# A minibinder against bacterial acylphosphatase

A tyrosine projecting from a helix marked the centre of this site on bacterial acylphosphatase, with nonpolar side chains and several arginines around it. The starting design, an 87-residue minibinder, met this surface with its third and fourth helices and the loop between them. Every structure and every effect on binding described here was computed, not measured in an experiment.

Target sequence: MESAAHILVSGVVQGVGYRYFVLMRGRKMGLRGYVRNLYRGEVELEVEGEKALILEFVKEIRVGPPSAHVTDIQVKWHEPQGKFVDFQVHF

Starting binder sequence: MVVTKKVLKAVRKLGKLALKTLRTQSRKDLAEYKKAFREELEKLSPEERISAIKLMIEFVMRVGSEKNPLVFEVMGVIFDFMDEEMQ

Structure prediction before any mutation:
């Protein structure tokens, strides 16, 4: 079943390769959306895809790459809008 | 996306340097890549810089592996410039 999530990741997640890690896993899993840094130090994602895959993706990004240190992940589910054709890093 | 001859020339040069860095795992090669990245993108217009950044991200995604220790730093050079561009 297609679903969508807005995800906000807190911790030591900028400047540690986290966006690259997220990009690789999102594309490998066939998810669509984006990842970007927020000025406050969080990482923001929008993700569309199968709900089961998004749940597995959240488990993976909670671990992150070795240099990252995730302290919190907030997931807000919403209706998919079909607005993404791939997974990208946004400015 | 604006892909001019200038953008393609820059990305070709930076792609070679990124590949060399990933192959050799040399911090000297990484430093050369980092220096060249800034030098090449500073020659481009703002729209061309965005295109070059996007193309370089795709290139590193294609040729890199998370098992390559320097791949995170090679991508980090791109992301650092991208973050500066947005300020």

Each candidate was made from the working design, meaning the best one so far, and was compared with it.

## The binder's N-terminal region

The first candidate combined V3I, in the binder's opening loop, with T21V in helix 1. Neither original residue had a steady contact with the target. The variant was predicted to bind better, and it became the working design. The new side chains made no steady contact either, but the target's Phe91 exchanged binder partners, from Ile50 and Ile53 to Ile57 and Phe79. The benefit may have been indirect, and neither mutation could be credited alone.

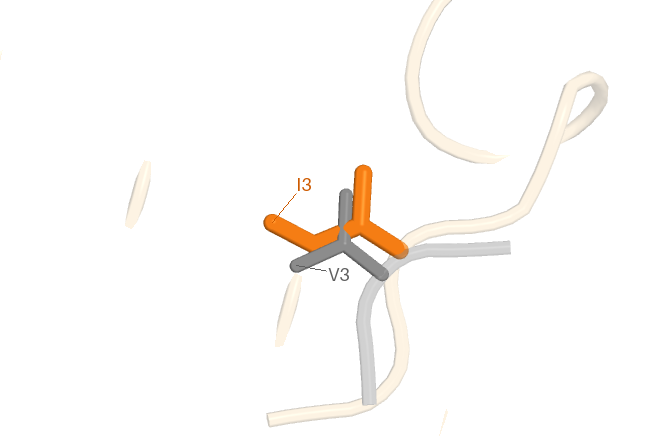
V3I is shown with the old side chain gray and the new one orange; target residues, blue in close-ups, were too distant to draw. In every panel, a dashed line is a polar contact in that particular model; the text follows the consensus of the predictions, so the two can differ.

T24S changed another helix 1 threonine with no lasting target contact. It was expected to leave binding as it was. Serine likewise found no partner on the target, and the mutation was not kept.

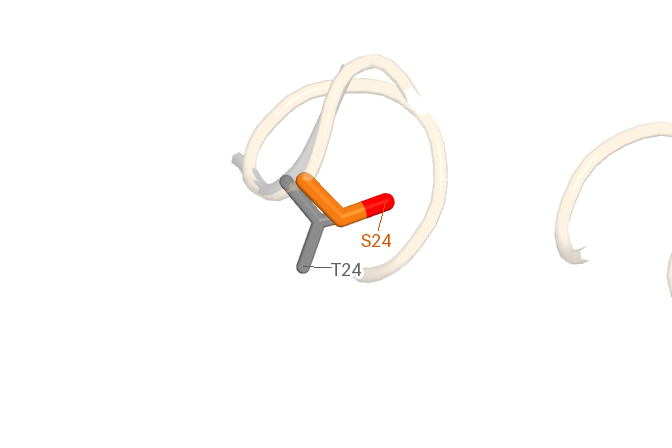
T24S is shown with no target residue near enough to draw.

## The surface around the target's Tyr20

F72R replaced a helix 4 phenylalanine that lay against the target's Tyr20, Phe21, Met24 and Pro65. With this mutation, the modelled association seemed to deteriorate. Arginine retained only Tyr20 of those partners, suggesting that a flexible, charged chain covered this nonpolar patch less well than a ring.

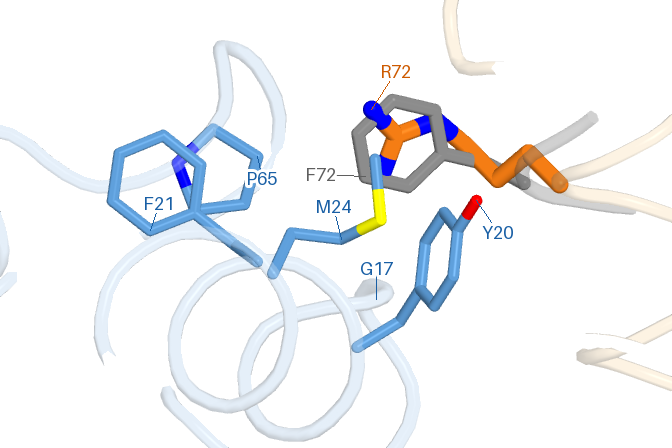
F72R is shown with the target's Gly17, Tyr20, Phe21, Met24 and Pro65.

M75T and M82F changed two helix 4 methionines, which touched the target's Tyr20 and Phe91, respectively. The computed verdict was unfavorable. Both replacements kept those partners, while contacts elsewhere were both gained and lost. Short, branched threonine may have fitted the tyrosine less well, but its effect could not be separated from that of the bulkier Phe82.

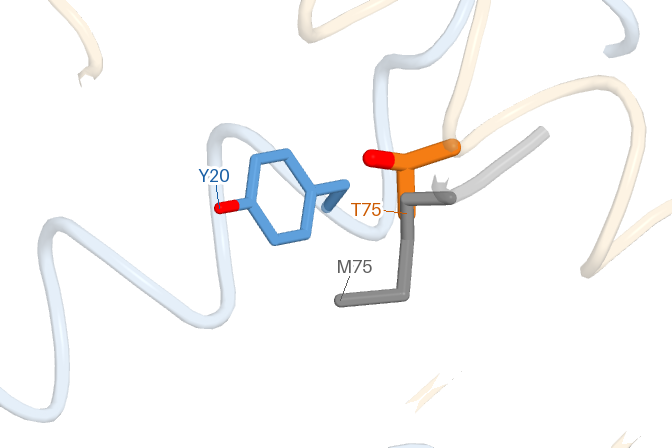
M75T is shown beside the target's Tyr20.

M75K came with F79V, also in helix 4. The binder's Met75 rested on the target's Tyr20, while Phe79 spanned the target's Arg19, Tyr20, Val89 and Phe91. Under these mutations, the interface was predicted to become far weaker. No reliable bound arrangement emerged, so new contacts could not be read. Adding a charge while removing a large ring plausibly disrupted the nonpolar centre.

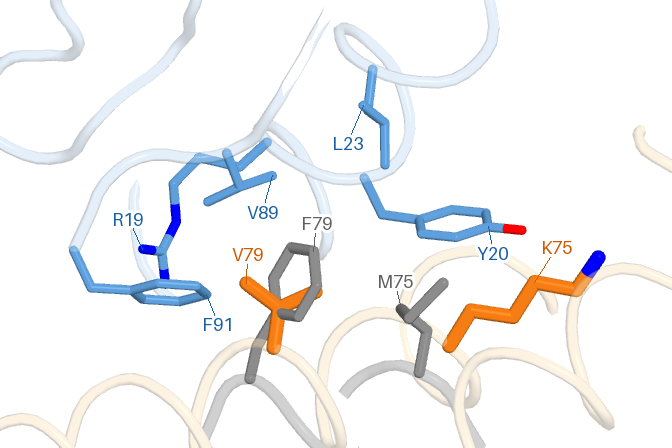
F79V and M75K are shown with the target's Arg19, Tyr20, Leu23, Val89 and Phe91.

In helix 3, I57N altered a residue touching the target's Phe91, and M61L altered one touching its Tyr20, Leu23 and Met24. All told, the variant was predicted to bind about as well, and the working design stayed unchanged. Asn57 had no steady partner and Leu61 kept only Tyr20. Either the lost contacts mattered little, or new polar ones compensated: the binder's Glu73 hydrogen-bonded to the target's Ser67, and its Asp80 paired with the target's Arg19.

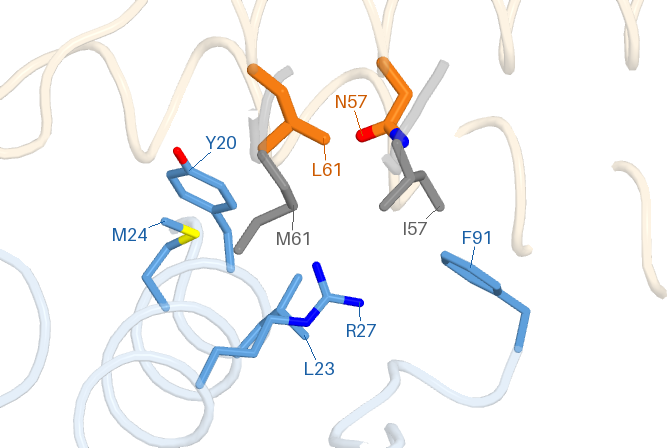
M61L and I57N are shown with the target's Tyr20, Leu23, Met24, Arg27 and Phe91.

F79L and D83Y replaced, respectively, the helix 4 ring that reached four target residues and an aspartate that formed a salt bridge with the target's Arg19. By prediction, this variant probably bound far worse. The binder shifted its position, Leu79 lost the target's Tyr20 and Val89, and Tyr83 lay against the target's Phe91 with no salt bridge. Reduced packing and the missing charge could both have contributed.

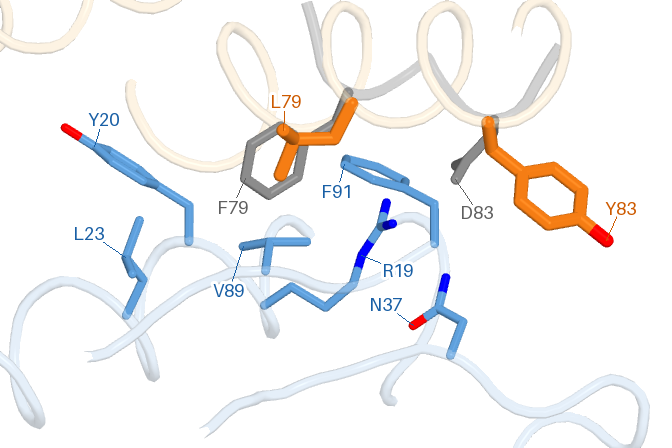
F79L and D83Y are shown with the target's Arg19, Tyr20, Asn37, Val89 and Phe91.

M75L changed only the binder methionine in helix 4 that leaned on the target's Tyr20. It was expected to weaken binding greatly. Leucine still touched the tyrosine, but the binder's Phe72 lost the target's Pro65, and its Phe79 lost the target's Phe91. Methionine's flexible, unbranched chain may have let the neighbouring rings settle in a way that branched leucine, and perhaps threonine earlier, did not. Similar hydrophobicity evidently did not make the side chains interchangeable.

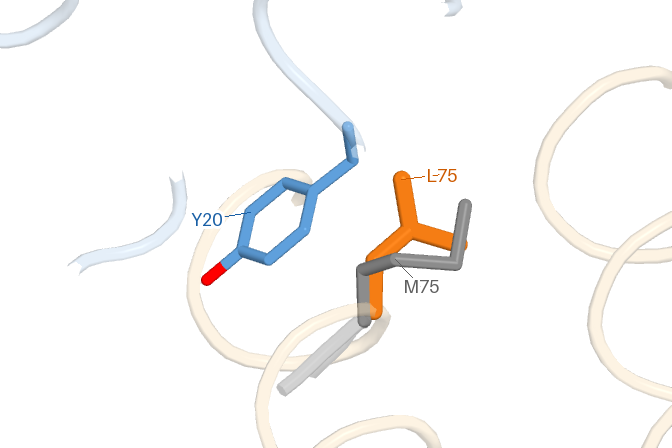
M75L is shown beside the target's Tyr20.

## The target's Arg25 and Arg27

E66A removed a binder loop glutamate that lay against the target's Met24 and formed a salt bridge with its Arg25. With alanine there, the modelled association seemed to deteriorate sharply. Ala66 only grazed Met24 and could not pair with Arg25. No other contacts changed, which pointed to a local loss.

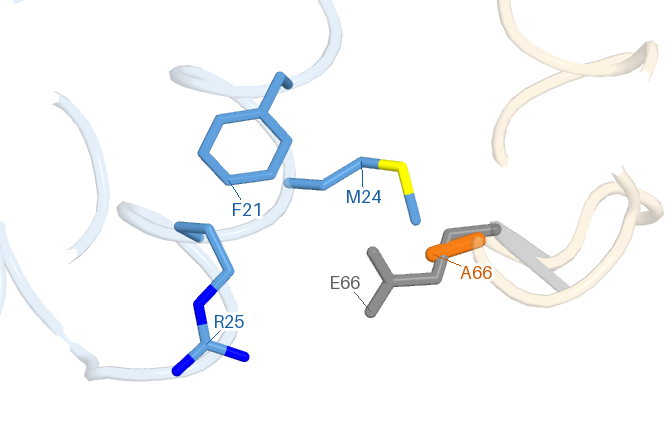
E66A is shown with the target's Phe21, Met24 and Arg25.

E66R reversed the charge of the same glutamate beside the target's Met24 and Arg25. The computed verdict was detrimental, though less so than for alanine. Arg66 touched both residues but brought its positive charge close to Arg25. Together, the two candidates suggested that a long side chain supplied useful packing and that a negative charge added to it.

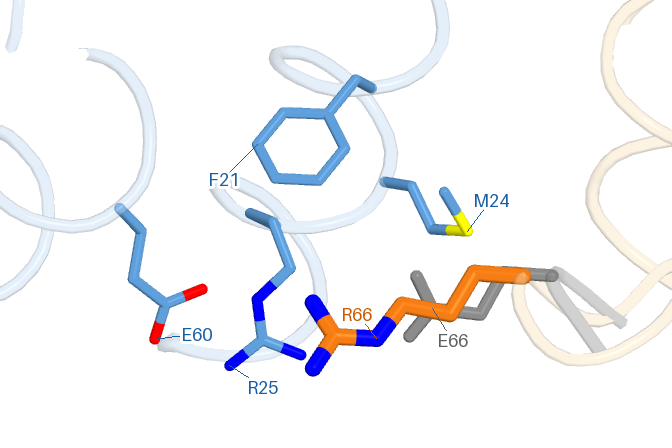
E66R is shown with the target's Phe21, Met24, Arg25 and Glu60.

E58I replaced a helix 3 glutamate that formed a salt bridge with the target's Arg27. Under this mutation, the interface was predicted to become stronger, and E58I joined V3I and T21V in the working design. Ile58 had no steady target contact, and helix 3 also gave up some packing. In helix 4, Phe72 gained the target's Gly17, Glu73 hydrogen-bonded to the target's Ser67, and Asp80 paired with the target's Arg19. Releasing helix 3 may have let helix 4 sit better. However, both polar contacts had appeared in earlier candidates that brought no gain, so they were not a full explanation.

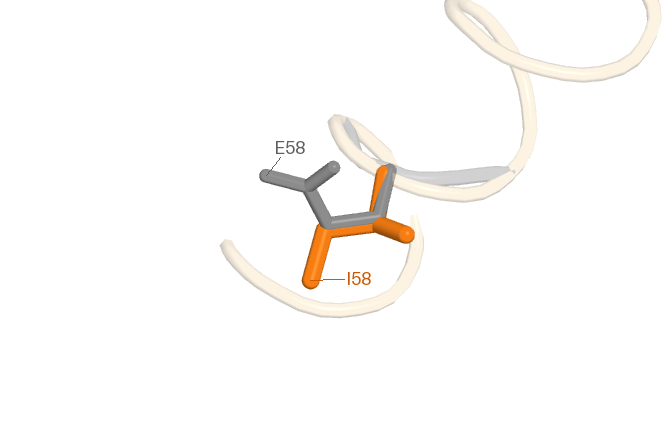
E58I is shown with the old binder laid onto the new pose and no target residue near enough to draw.

## Along the binder's fourth helix

F79V, now on its own, shortened the binder residue lying across the target's Arg19, Tyr20, Val89 and Phe91. All told, the variant was predicted to bind much more weakly. Valine reached only Phe91, and the binder's Met61 also lost Tyr20. As with the earlier leucine, a smaller side chain apparently could not span this surface.

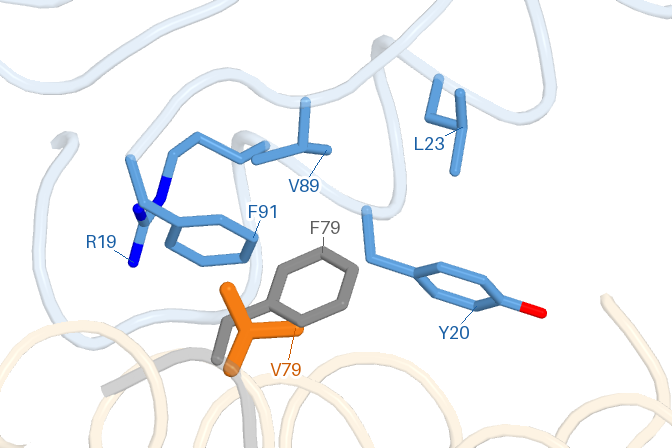
F79V is shown with the target's Arg19, Tyr20, Leu23, Val89 and Phe91.

R27H changed the binder's own Arg27, in helix 2, which brushed the target's Ser67, while D83M removed a salt bridge to the target's Arg19. In the prediction, this variant probably bound far worse. His27 had no steady partner, and Met83 touched the target's Asn37. The lost charge pair seemed the likelier cause, although neither mutation was tried alone.

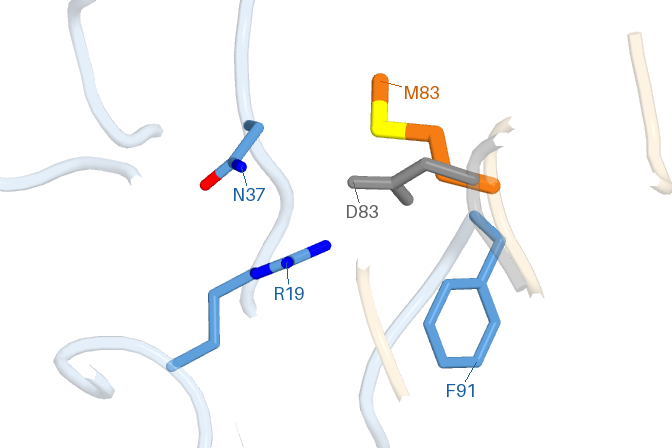
D83M is shown with the target's Arg19, Asn37 and Phe91.

F72Y added a hydroxyl to the binder ring nestled among the target's Gly17, Tyr20, Phe21 and Pro65. It was expected to leave binding about the same and was not carried forward. Tyrosine kept all four contacts and added a hydrogen bond to the target's Arg25. That bond may only have repaid the cost of taking the hydroxyl out of water.

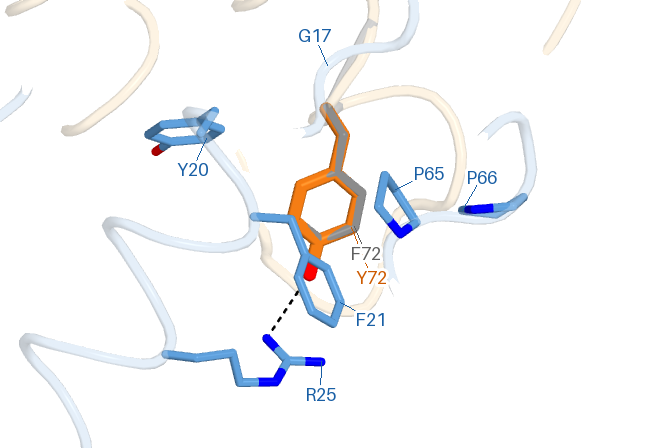
F72Y is shown with the target's Gly17, Tyr20, Phe21, Arg25 and Pro65.

F72N replaced the same ring, while D83L replaced an aspartate paired with the target's Arg19. With both mutations, the modelled association seemed to deteriorate severely. The binder could not be placed with confidence, leaving no new contacts to interpret. Losing aromatic packing and a salt bridge together was a plausible cause.

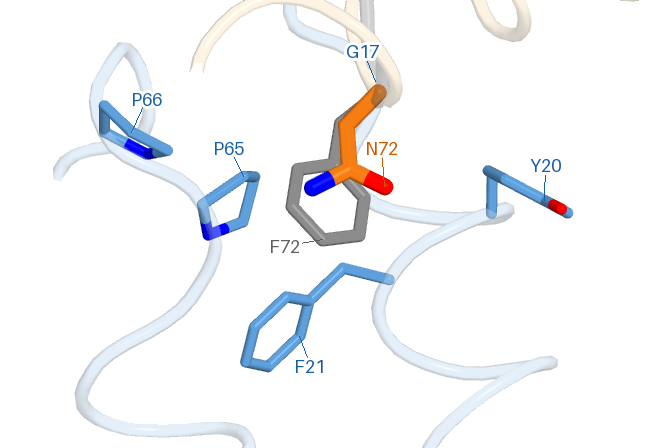
F72N is shown with the variant laid onto the earlier design's pose, beside the target's Gly17, Tyr20, Phe21, Pro65 and Pro66.

V71T and M86T changed helix 4 residues in only glancing contact with the target's Tyr20 and Phe91, respectively. The computed verdict went against the pair. Both threonines kept those faint touches, so the contacts did not explain the decline.

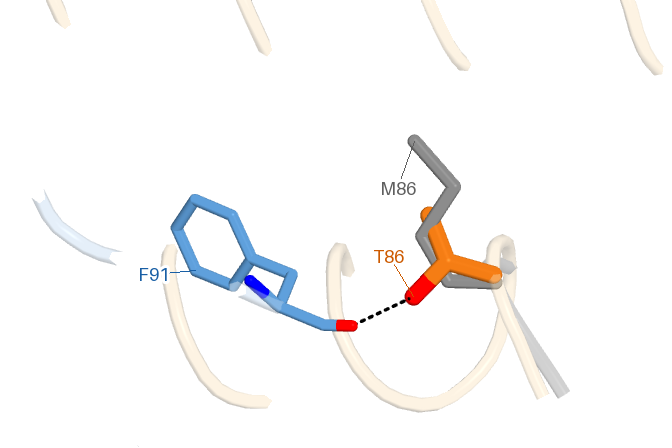
M86T is shown beside the target's Phe91.

F72V and D80T replaced the binder ring on the target's Gly17, Tyr20, Phe21 and Pro65, and the other aspartate paired with the target's Arg19. Under these mutations, the interface was predicted to become weaker. Val72 retained only Phe21, Thr80 merely skimmed the target's Gly15 and Arg19, and the binder's Glu66 lost its bridge to the target's Arg25. Lost packing and lost charge pairs may have shared the blame.

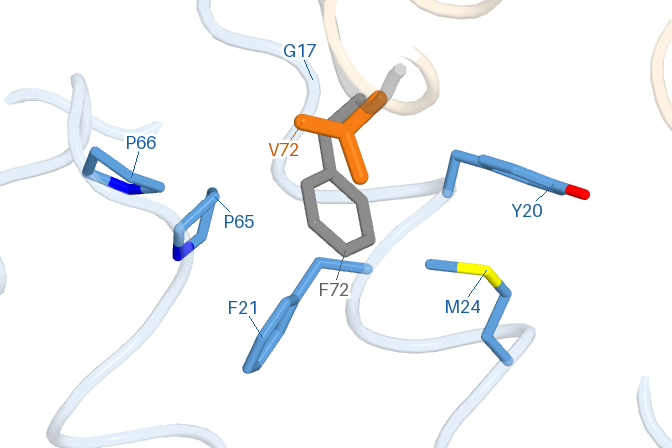
F72V is shown with the target's Gly17, Tyr20, Phe21, Met24 and Pro65.

## The interface as a whole

The best design carried V3I, T21V and E58I. It was predicted to bind far better than the starting design, and its interface was modelled with confidence.

Final binder sequence: MVITKKVLKAVRKLGKLALKVLRTQSRKDLAEYKKAFREELEKLSPEERISAIKLMIIFVMRVGSEKNPLVFEVMGVIFDFMDEEMQ

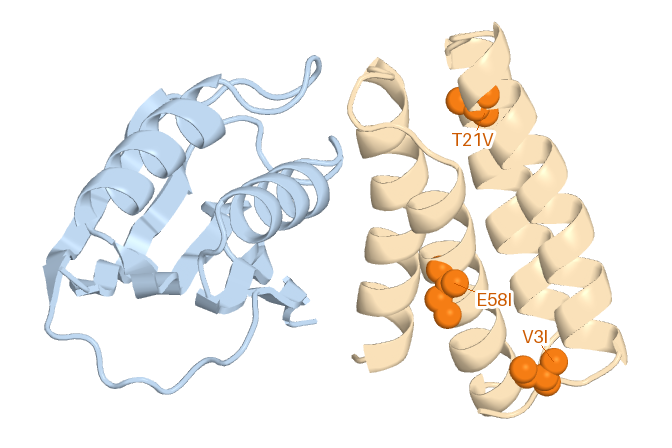
The final complex is shown with the target pale blue, the binder pale orange and the side chains that differ from the start as orange spheres.

The predictions favored a nonpolar face fitted around the target's Tyr20. On the binder, that meant phenylalanine or tyrosine at 72, flexible methionine at 75, and phenylalanine at 79 reaching across to the target's Val89 and Phe91, with the binder's Met61 and Met82 alongside. Around this centre they favored acidic side chains: Glu66 facing the target's Arg25 and, on less direct evidence, Asp80 and Asp83 facing its Arg19 and Glu73 facing its Ser67.

Not every salt bridge was worth keeping, since isoleucine was preferred to glutamate at binder position 58. The changes to avoid, by these predictions, were smaller or charged replacements for the two central rings, branching at 75, and removal of the negative charges facing the target's Arg19 and Arg25.